Q: The target is a winged helix-turn-helix transcriptional regulator from Acidobacteriota.

Target sequence: MKPDDHLFLRIADRLKALSDPNRLKILHALEHHEMCVSEIRDLIGGSQANVSKHLARMRQSGLLEARREGTNVYYRVADSTAFAVCRTVCDALESQAVTERDALARGRAAAGGQIR

Starting minibinder: GSAEEAKEIARRIFEEVYRRYGREDVAGAAIYFNRMAWSELARRIPPEYYDDFKETVEELLEKYGFTEEERERARRIVDHMIERLRRR

The predicted pose of the binder on its target:
């Protein structure tokens, strides 16, 4: 496998791990501090099995890491660059929404001049 | 004082979250609240006033008509956050 192909496979795997609304919610819930499964469930809802499956997937991809303390497992963000990826997409979506609002406003102003 | 600051921070964050998410995106509201509250409490409020923050959040949840189940969930979220802040 060429080095560029290996890099693209790693990029694709990281992006696949982020491409789920619940995993994005988990990522952002863990921004400031680690949480166990029950704390994450309190924030995002869902069954314990489903949340645990998401956490396992995110850990396998390198987005999260886990530590054991007694009978509890706590998760924390291992790769904080994921937040920059999410912010970039969020900024683009917000810019698109502003552009759509401005276009609609211009259309309404033109129509409003006739409807007054 | 610091107790009044904790109450003011609770009101400000709660009202912003409610304005932004209403009652329709519960998980989004909870995540946003948790992130903002952590940042403010860790940075600005001594731990002895965390209960003032918690009590004000409970009052606001009742004022805005949240159900008993919703209030219990919010209590757990705030309790977990405060526990973690005190251990840092």
């Amino acid at each position: 496998m060429k080095p560029d192909d290996h890099l693209f496979l790693r990029i694709a795997d990281r992006l696949k791990a982020l491409s789920d609304p619940n995993r994005l919610k988990i990522l952002h819930a863990l921004e400031h501090h680690e949480m166990c499964v029950s704390e994450i469930r309190d924030l995002i809802g869902g069954s314990q099995a489903n949340v645990s499956k998401h956490l396992a997937r995110m850990r396998q991809s390198g987005l999260l890491e886990a530590r054991r303390e007694g009978t509890n497992v706590y998760y924390r963000v291992a790769d904080s660059t994921a937040f920059a990826v999410c912010r970039t997409v969020c900024d683009a979506l917000e810019s698109q929404a502003v552009t759509e609002r401005d276009a609609l406003a211009r259309g309404r102003a033109a129509a409003g001049g006739q409807i007054r | 004082g610091s107790a009044e600051e904790a109450k003011e921070i609770a009101r400000r964050i709660f009202e912003e979250v409610y304005r932004r998410y209403g009652r329709e995106d519960v998980a989004g509201a909870a995540i946003y609240f948790n992130r903002m509250a952590w940042s403010e409490l860790a940075r600005r409020i001594p731990p002895e006033y965390y209960d003032d923050f918690k009590e004000t959040v409970e009052e606001l949840l009742e004022k805005y008509g949240f159900t008993e189940e919703e209030r219990e969930r919010a209590r757990r979220i705030v309790d977990h956050m405060i526990e973690r802040l005190r251990r840092r």

A: All structures and binding outcomes discussed here are computed, not measured.

Q: Binder N34, in helix 2, rests against target L43. Does N34Y improve predicted binding?

A: Yes, and the variant becomes the parent, the best design so far. The tyrosine keeps L43, adds packing against target H33 and M35, and hydrogen-bonds to H33. Its greater reach probably engages surface that asparagine misses.

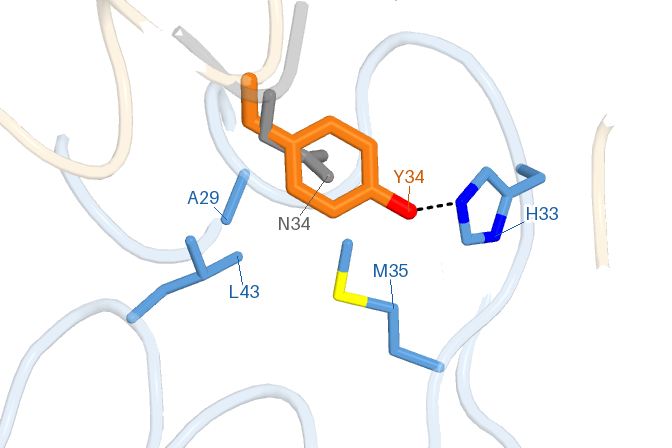
N34Y near target H33, M35 and L43, with the old side chain gray, the new one orange and target residues blue. In every panel, a dashed line is a polar contact in that particular model; the text goes by what most predictions agree on, which may be fewer bonds.

Q: In helix 2, Y32 has no lasting target contact, while W38 lies against target H32 and H33. Is the variant with Y32S and W38Y predicted to bind more tightly than the parent?

A: Yes, more tightly, so both carry forward. S32 makes no steady contact either, and Y38 packs on H33. Binder R35 gains hydrogen bonds to target H28, and R84 to the target's E34 backbone, while Y34 loses H33. Neither substitution can be credited alone.

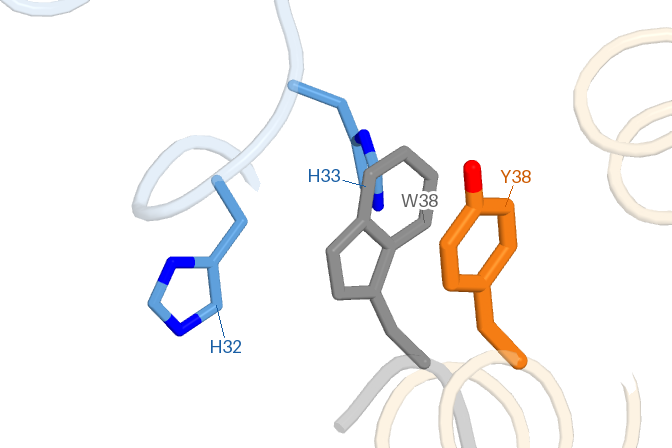
W38Y beside target H32 and H33.

Q: Binder R73, in helix 4, hydrogen-bonds to the backbone of target D42 and L43. R73K would impair predicted recognition. True?

A: True, severely, and no reliable bound arrangement emerges. Lysine preserves the charge, so the likely loss is arginine's broad guanidinium group, which can span neighboring backbone carbonyls at the end of a helix.

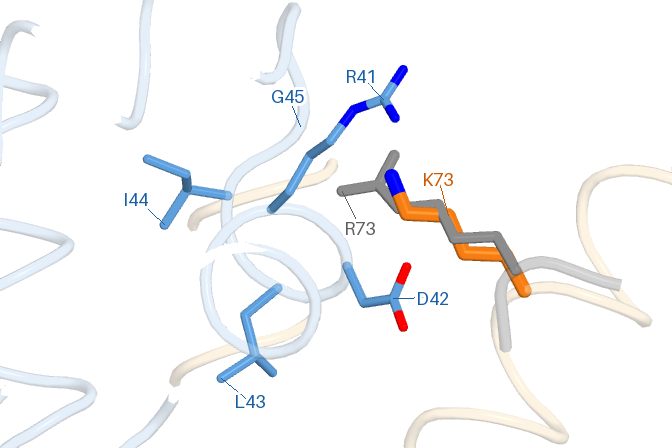
R73K near target D42, L43 and I44.

Q: Binder R84, in helix 4, touches target H33, bonds to the E34 backbone and forms a salt bridge with E39. How does R84H compare with the parent in predicted affinity?

A: It outperforms the parent and replaces it. H84 packs on H33 and hydrogen-bonds to H33 and E39, suggesting that a compact polar ring fits here. Binder Y34 regains H33, while R35 trades its hydrogen bonds with target H28 for a backbone bond with H32.

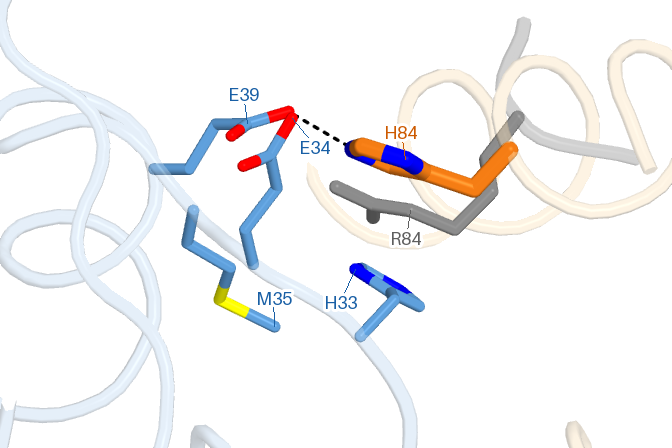
R84H among target H33, E34 and E39.

Q: Binder S39, in helix 2, only grazes target H32. Does S39E improve predicted binding?

A: No, it's roughly neutral, and the parent stays. Glutamate also just brushes H32, so its charge probably finds little to act on.

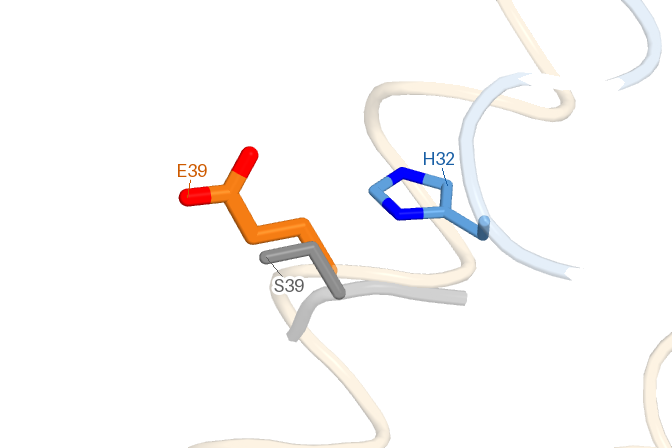
S39E beside target H32.

Q: Binder H84 hydrogen-bonds to target H33 and E39. Is H84F expected to bind more tightly than the parent?

A: No, less tightly. Phenylalanine still lies against H33 but cannot make those hydrogen bonds, so a ring alone seems insufficient.

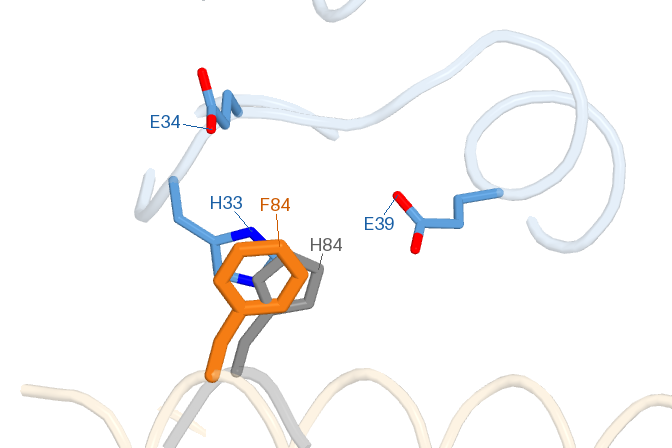
H84F near target H33 and E39.

Q: In helix 4, R76 forms a salt bridge with target D42, and H84 links target H33 and E39. R76N with H84N would impair predicted recognition. True?

A: True, and by a wide margin. N76 hardly reaches D42. N84 keeps the H33 packing and the E39 hydrogen bond but not the bond to H33, and binder I31 loses target I44. The missing salt bridge plausibly matters, but the blame cannot be divided.

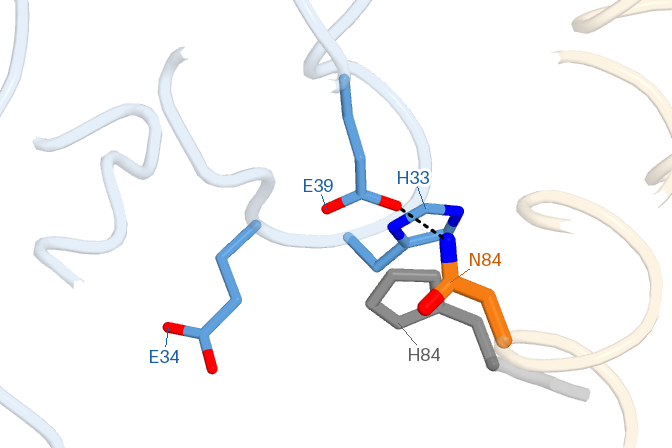
H84N near target H33 and E39.

Q: Binder Y38 now sits against both H32 and H33 of the target. How does Y38F compare in predicted affinity?

A: It matches the parent closely and is not kept. Phenylalanine covers the same histidines, suggesting that the hydroxyl adds little.

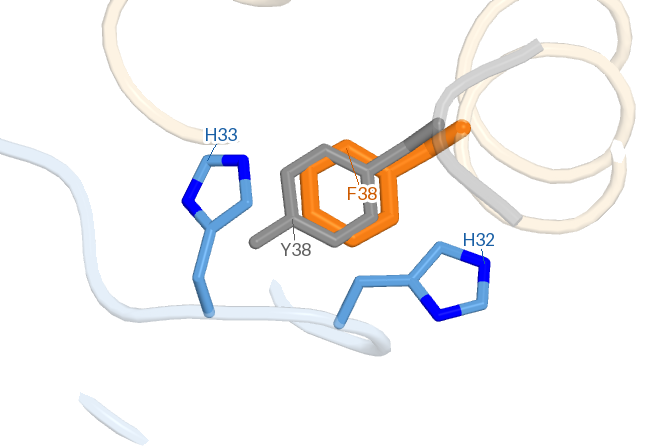
Y38F beside target H32 and H33.

Q: Does H84Q, at the binder's link to target H33 and E39, improve predicted binding?

A: No, it makes binding worse. Glutamine touches H33 but hydrogen-bonds to neither partner. It has suitable polar groups, but its flexible chain may not hold them where histidine's ring does.

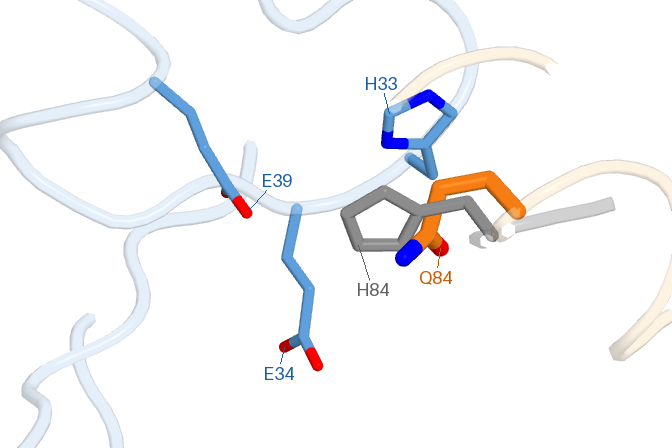
H84Q near target H33 and E39.

Q: Binder R35, in helix 2, packs against target H28 and E31, pairs with E31's charge and has a backbone hydrogen bond with H32. Is R35K predicted to bind more tightly?

A: No, about as tightly, so arginine stays. Lysine reproduces all these contacts. Unlike position 73, this site seems content with either long, positive side chain.

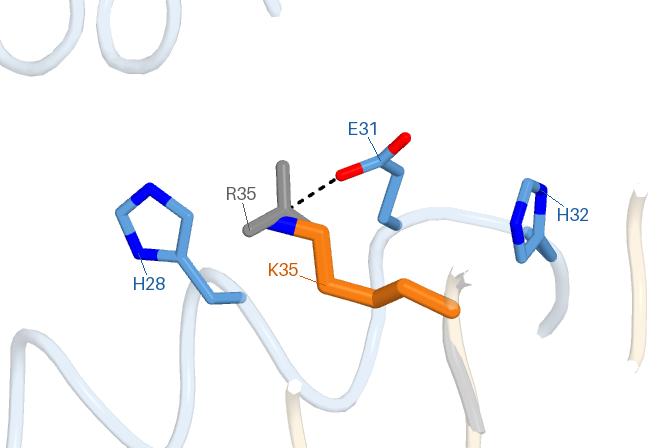
R35K among target H28, E31 and H32.

Q: Binder Y38 covers target H32 and H33, and H80, in helix 4, leans on target E39. Y38R with H80R would impair predicted recognition. True?

A: True. R38 retains only H33, while R80 keeps E39 and hydrogen-bonds to target S38. Binder R35 and H84 gain contacts, but Y34 loses target H33 and I31 loses I44. Disturbed packing along helix 2 may outweigh the gains, though either substitution could be responsible.

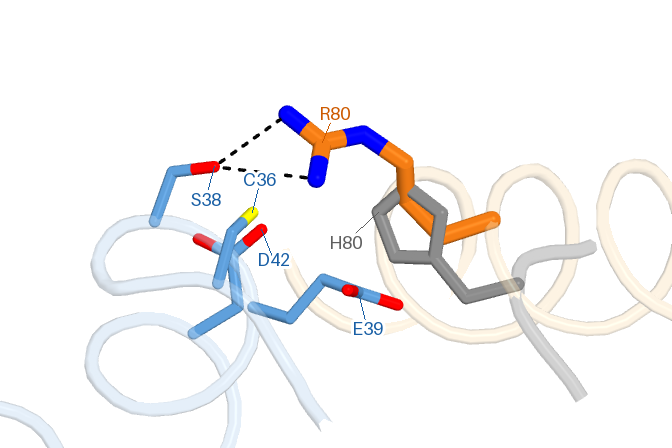
H80R near target S38 and E39.

Q: Binder Y34 hydrogen-bonds to target H33 and packs against H33, M35 and L43. How does Y34E compare in predicted affinity?

A: It comes out about level, and tyrosine stays. Glutamate gives up M35 and L43 but still packs on and bonds to H33. That may suffice, perhaps helped by added contacts from binder R35 to target H28 and H32, and from H84 to E39.

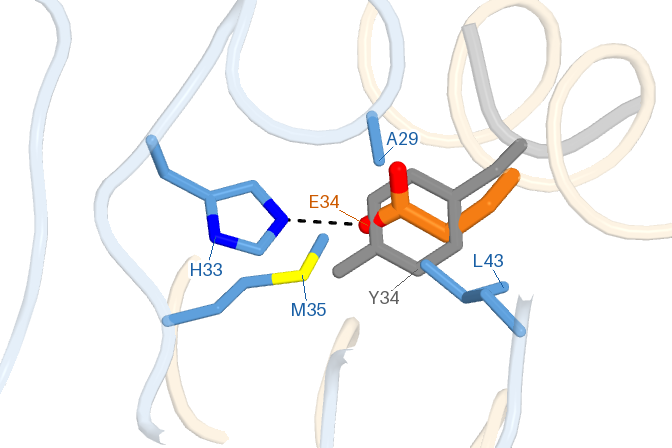
Y34E near target H33, M35 and L43.

Q: Does H84T, replacing the histidine bonded to target H33 and E39, improve predicted binding?

A: No, it weakens it. Threonine keeps only the packing on H33, and is probably too short to bridge the partners.

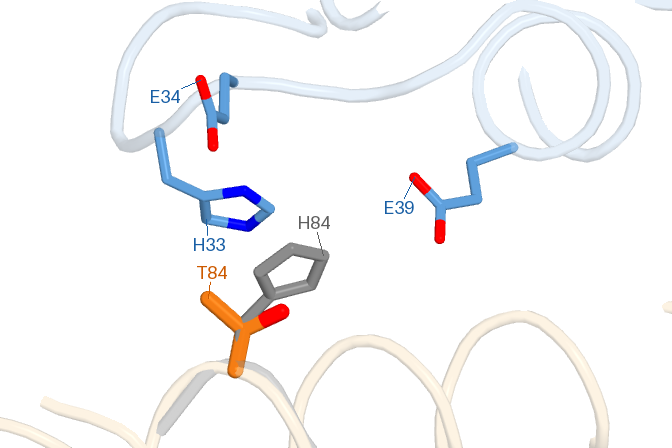
H84T near target H33 and E39.

Q: Binder D25, in a loop, makes glancing contact with target K25. Is D25E expected to bind more tightly?

A: No, just as tightly, and it is set aside. Glutamate holds no steady contact, so lengthening this peripheral acid appears to offer nothing.

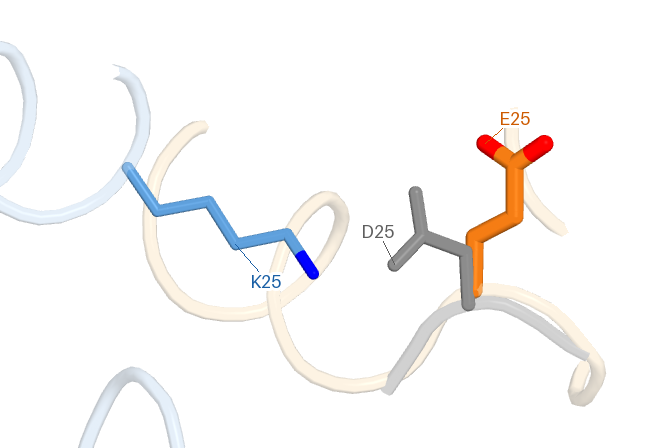
D25E near target K25.

Q: Binder Y34 spans target H33, M35 and L43. Y34A would impair predicted recognition. True?

A: True, greatly, and the binder can no longer be placed with confidence. Since glutamate is tolerated and asparagine trails tyrosine, the likely need is a side chain long enough to reach H33.

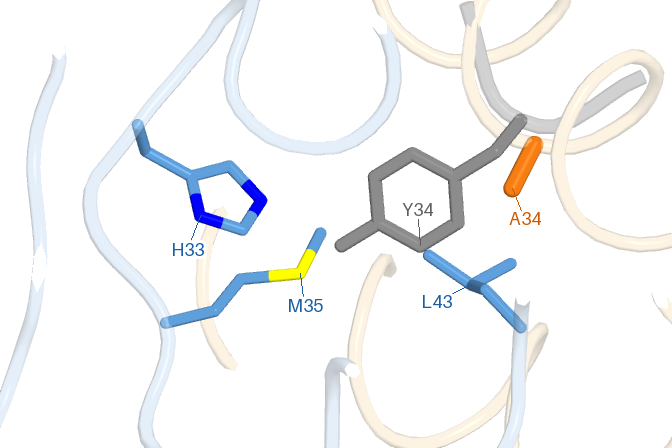
Y34A laid onto the parent's pose, near target H33, M35 and L43.

Q: Binder A27, in helix 2, nestles against target K25 and I44. How does A27E compare in predicted affinity?

A: It is on a par with the parent, which stays. Glutamate touches the same residues without forming a salt bridge to K25, so there seems to be room for it but no reward.

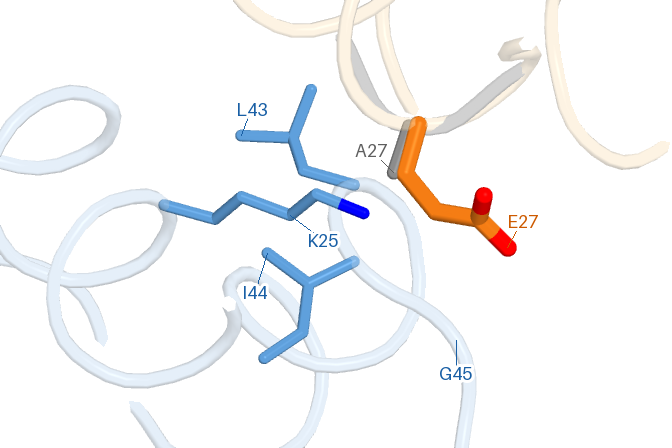
A27E beside target K25 and I44.

Q: Does S39N, at the binder's faint contact with target H32, improve predicted binding?

A: No, it changes little and is dropped. Asparagine skims H32 just as serine and glutamate do, consistent with a position at the interface's edge.

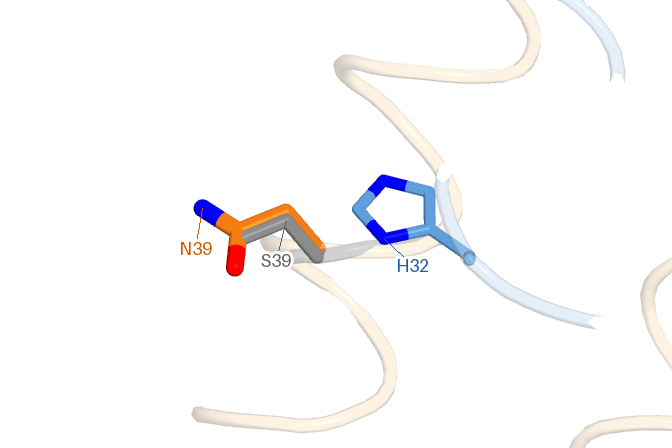
S39N beside target H32.

Q: Binder I31, in helix 2, packs against target K25, H28, A29 and I44. Is I31V predicted to bind more tightly?

A: Yes, more tightly, and it becomes the parent. Valine keeps K25, H28 and A29 but loses I44. The contacts don't explain the gain, though a smaller side chain may let the helix settle more comfortably.

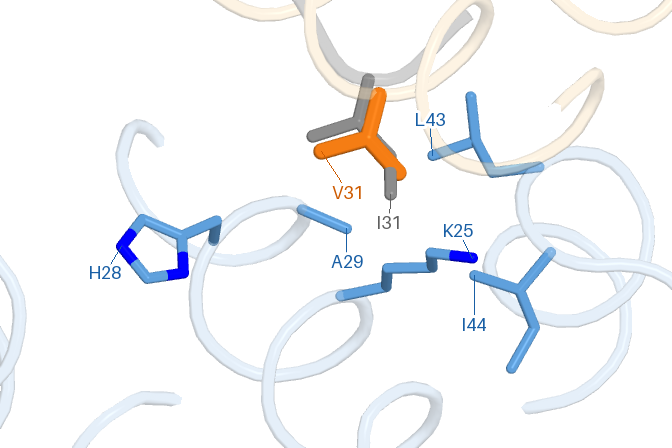
I31V among target K25, H28, A29 and I44.

Q: Binder R76 packs against target D42 and forms a salt bridge with it. R76Y would impair predicted recognition. True?

A: True. Tyrosine keeps the packing without the salt bridge, and binder H80 slips off target E39. This suggests that D42 favors a positive partner over bulk alone.

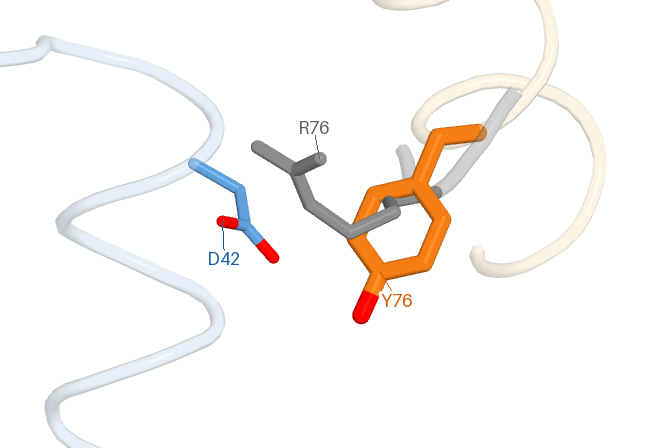
R76Y beside target D42.

Q: Which design is best overall?

A: The parent carrying I31V, Y32S, N34Y, W38Y and R84H. It is predicted to bind far better than the start, with a confidently modelled interface.

Final sequence: GSAEEAKEIARRIFEEVYRRYGREDVAGAAVSFYRMAYSELARRIPPEYYDDFKETVEELLEKYGFTEEERERARRIVDHMIEHLRRR

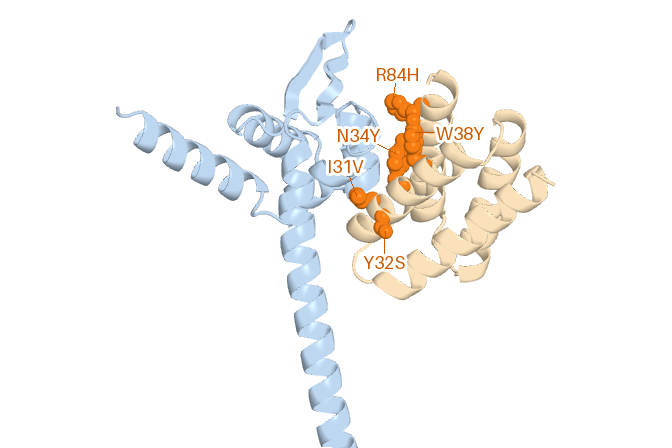
The final complex, with the target pale blue, the binder pale orange and side chains that differ from the start as orange spheres.

Q: What does this target want from a binder?

A: The predictions favor an interface carried by helices 2 and 4. On helix 4, they favor arginine at 73 for the backbone of target D42 and L43, arginine at 76 for D42's charge, and histidine at 84 to bridge target H33 and E39. Binder I77 and H80 add packing on D42, L43 and E39.

On helix 2, they favor valine over isoleucine at 31, against target K25, H28 and A29. Position 34 does best with a side chain that reaches target H33, either tyrosine or glutamate. Arginine or lysine at 35 pairs with target E31, and tyrosine or phenylalanine at 38 covers target H32 and H33. Binder positions 25, 27 and 39 tolerate the substitutions tried, without gain.

Above all, the predictions argue against lysine at 73 and alanine at 34. They also disfavor tyrosine at 76, phenylalanine, glutamine or threonine at 84, and the pairs R76N with H84N and Y38R with H80R.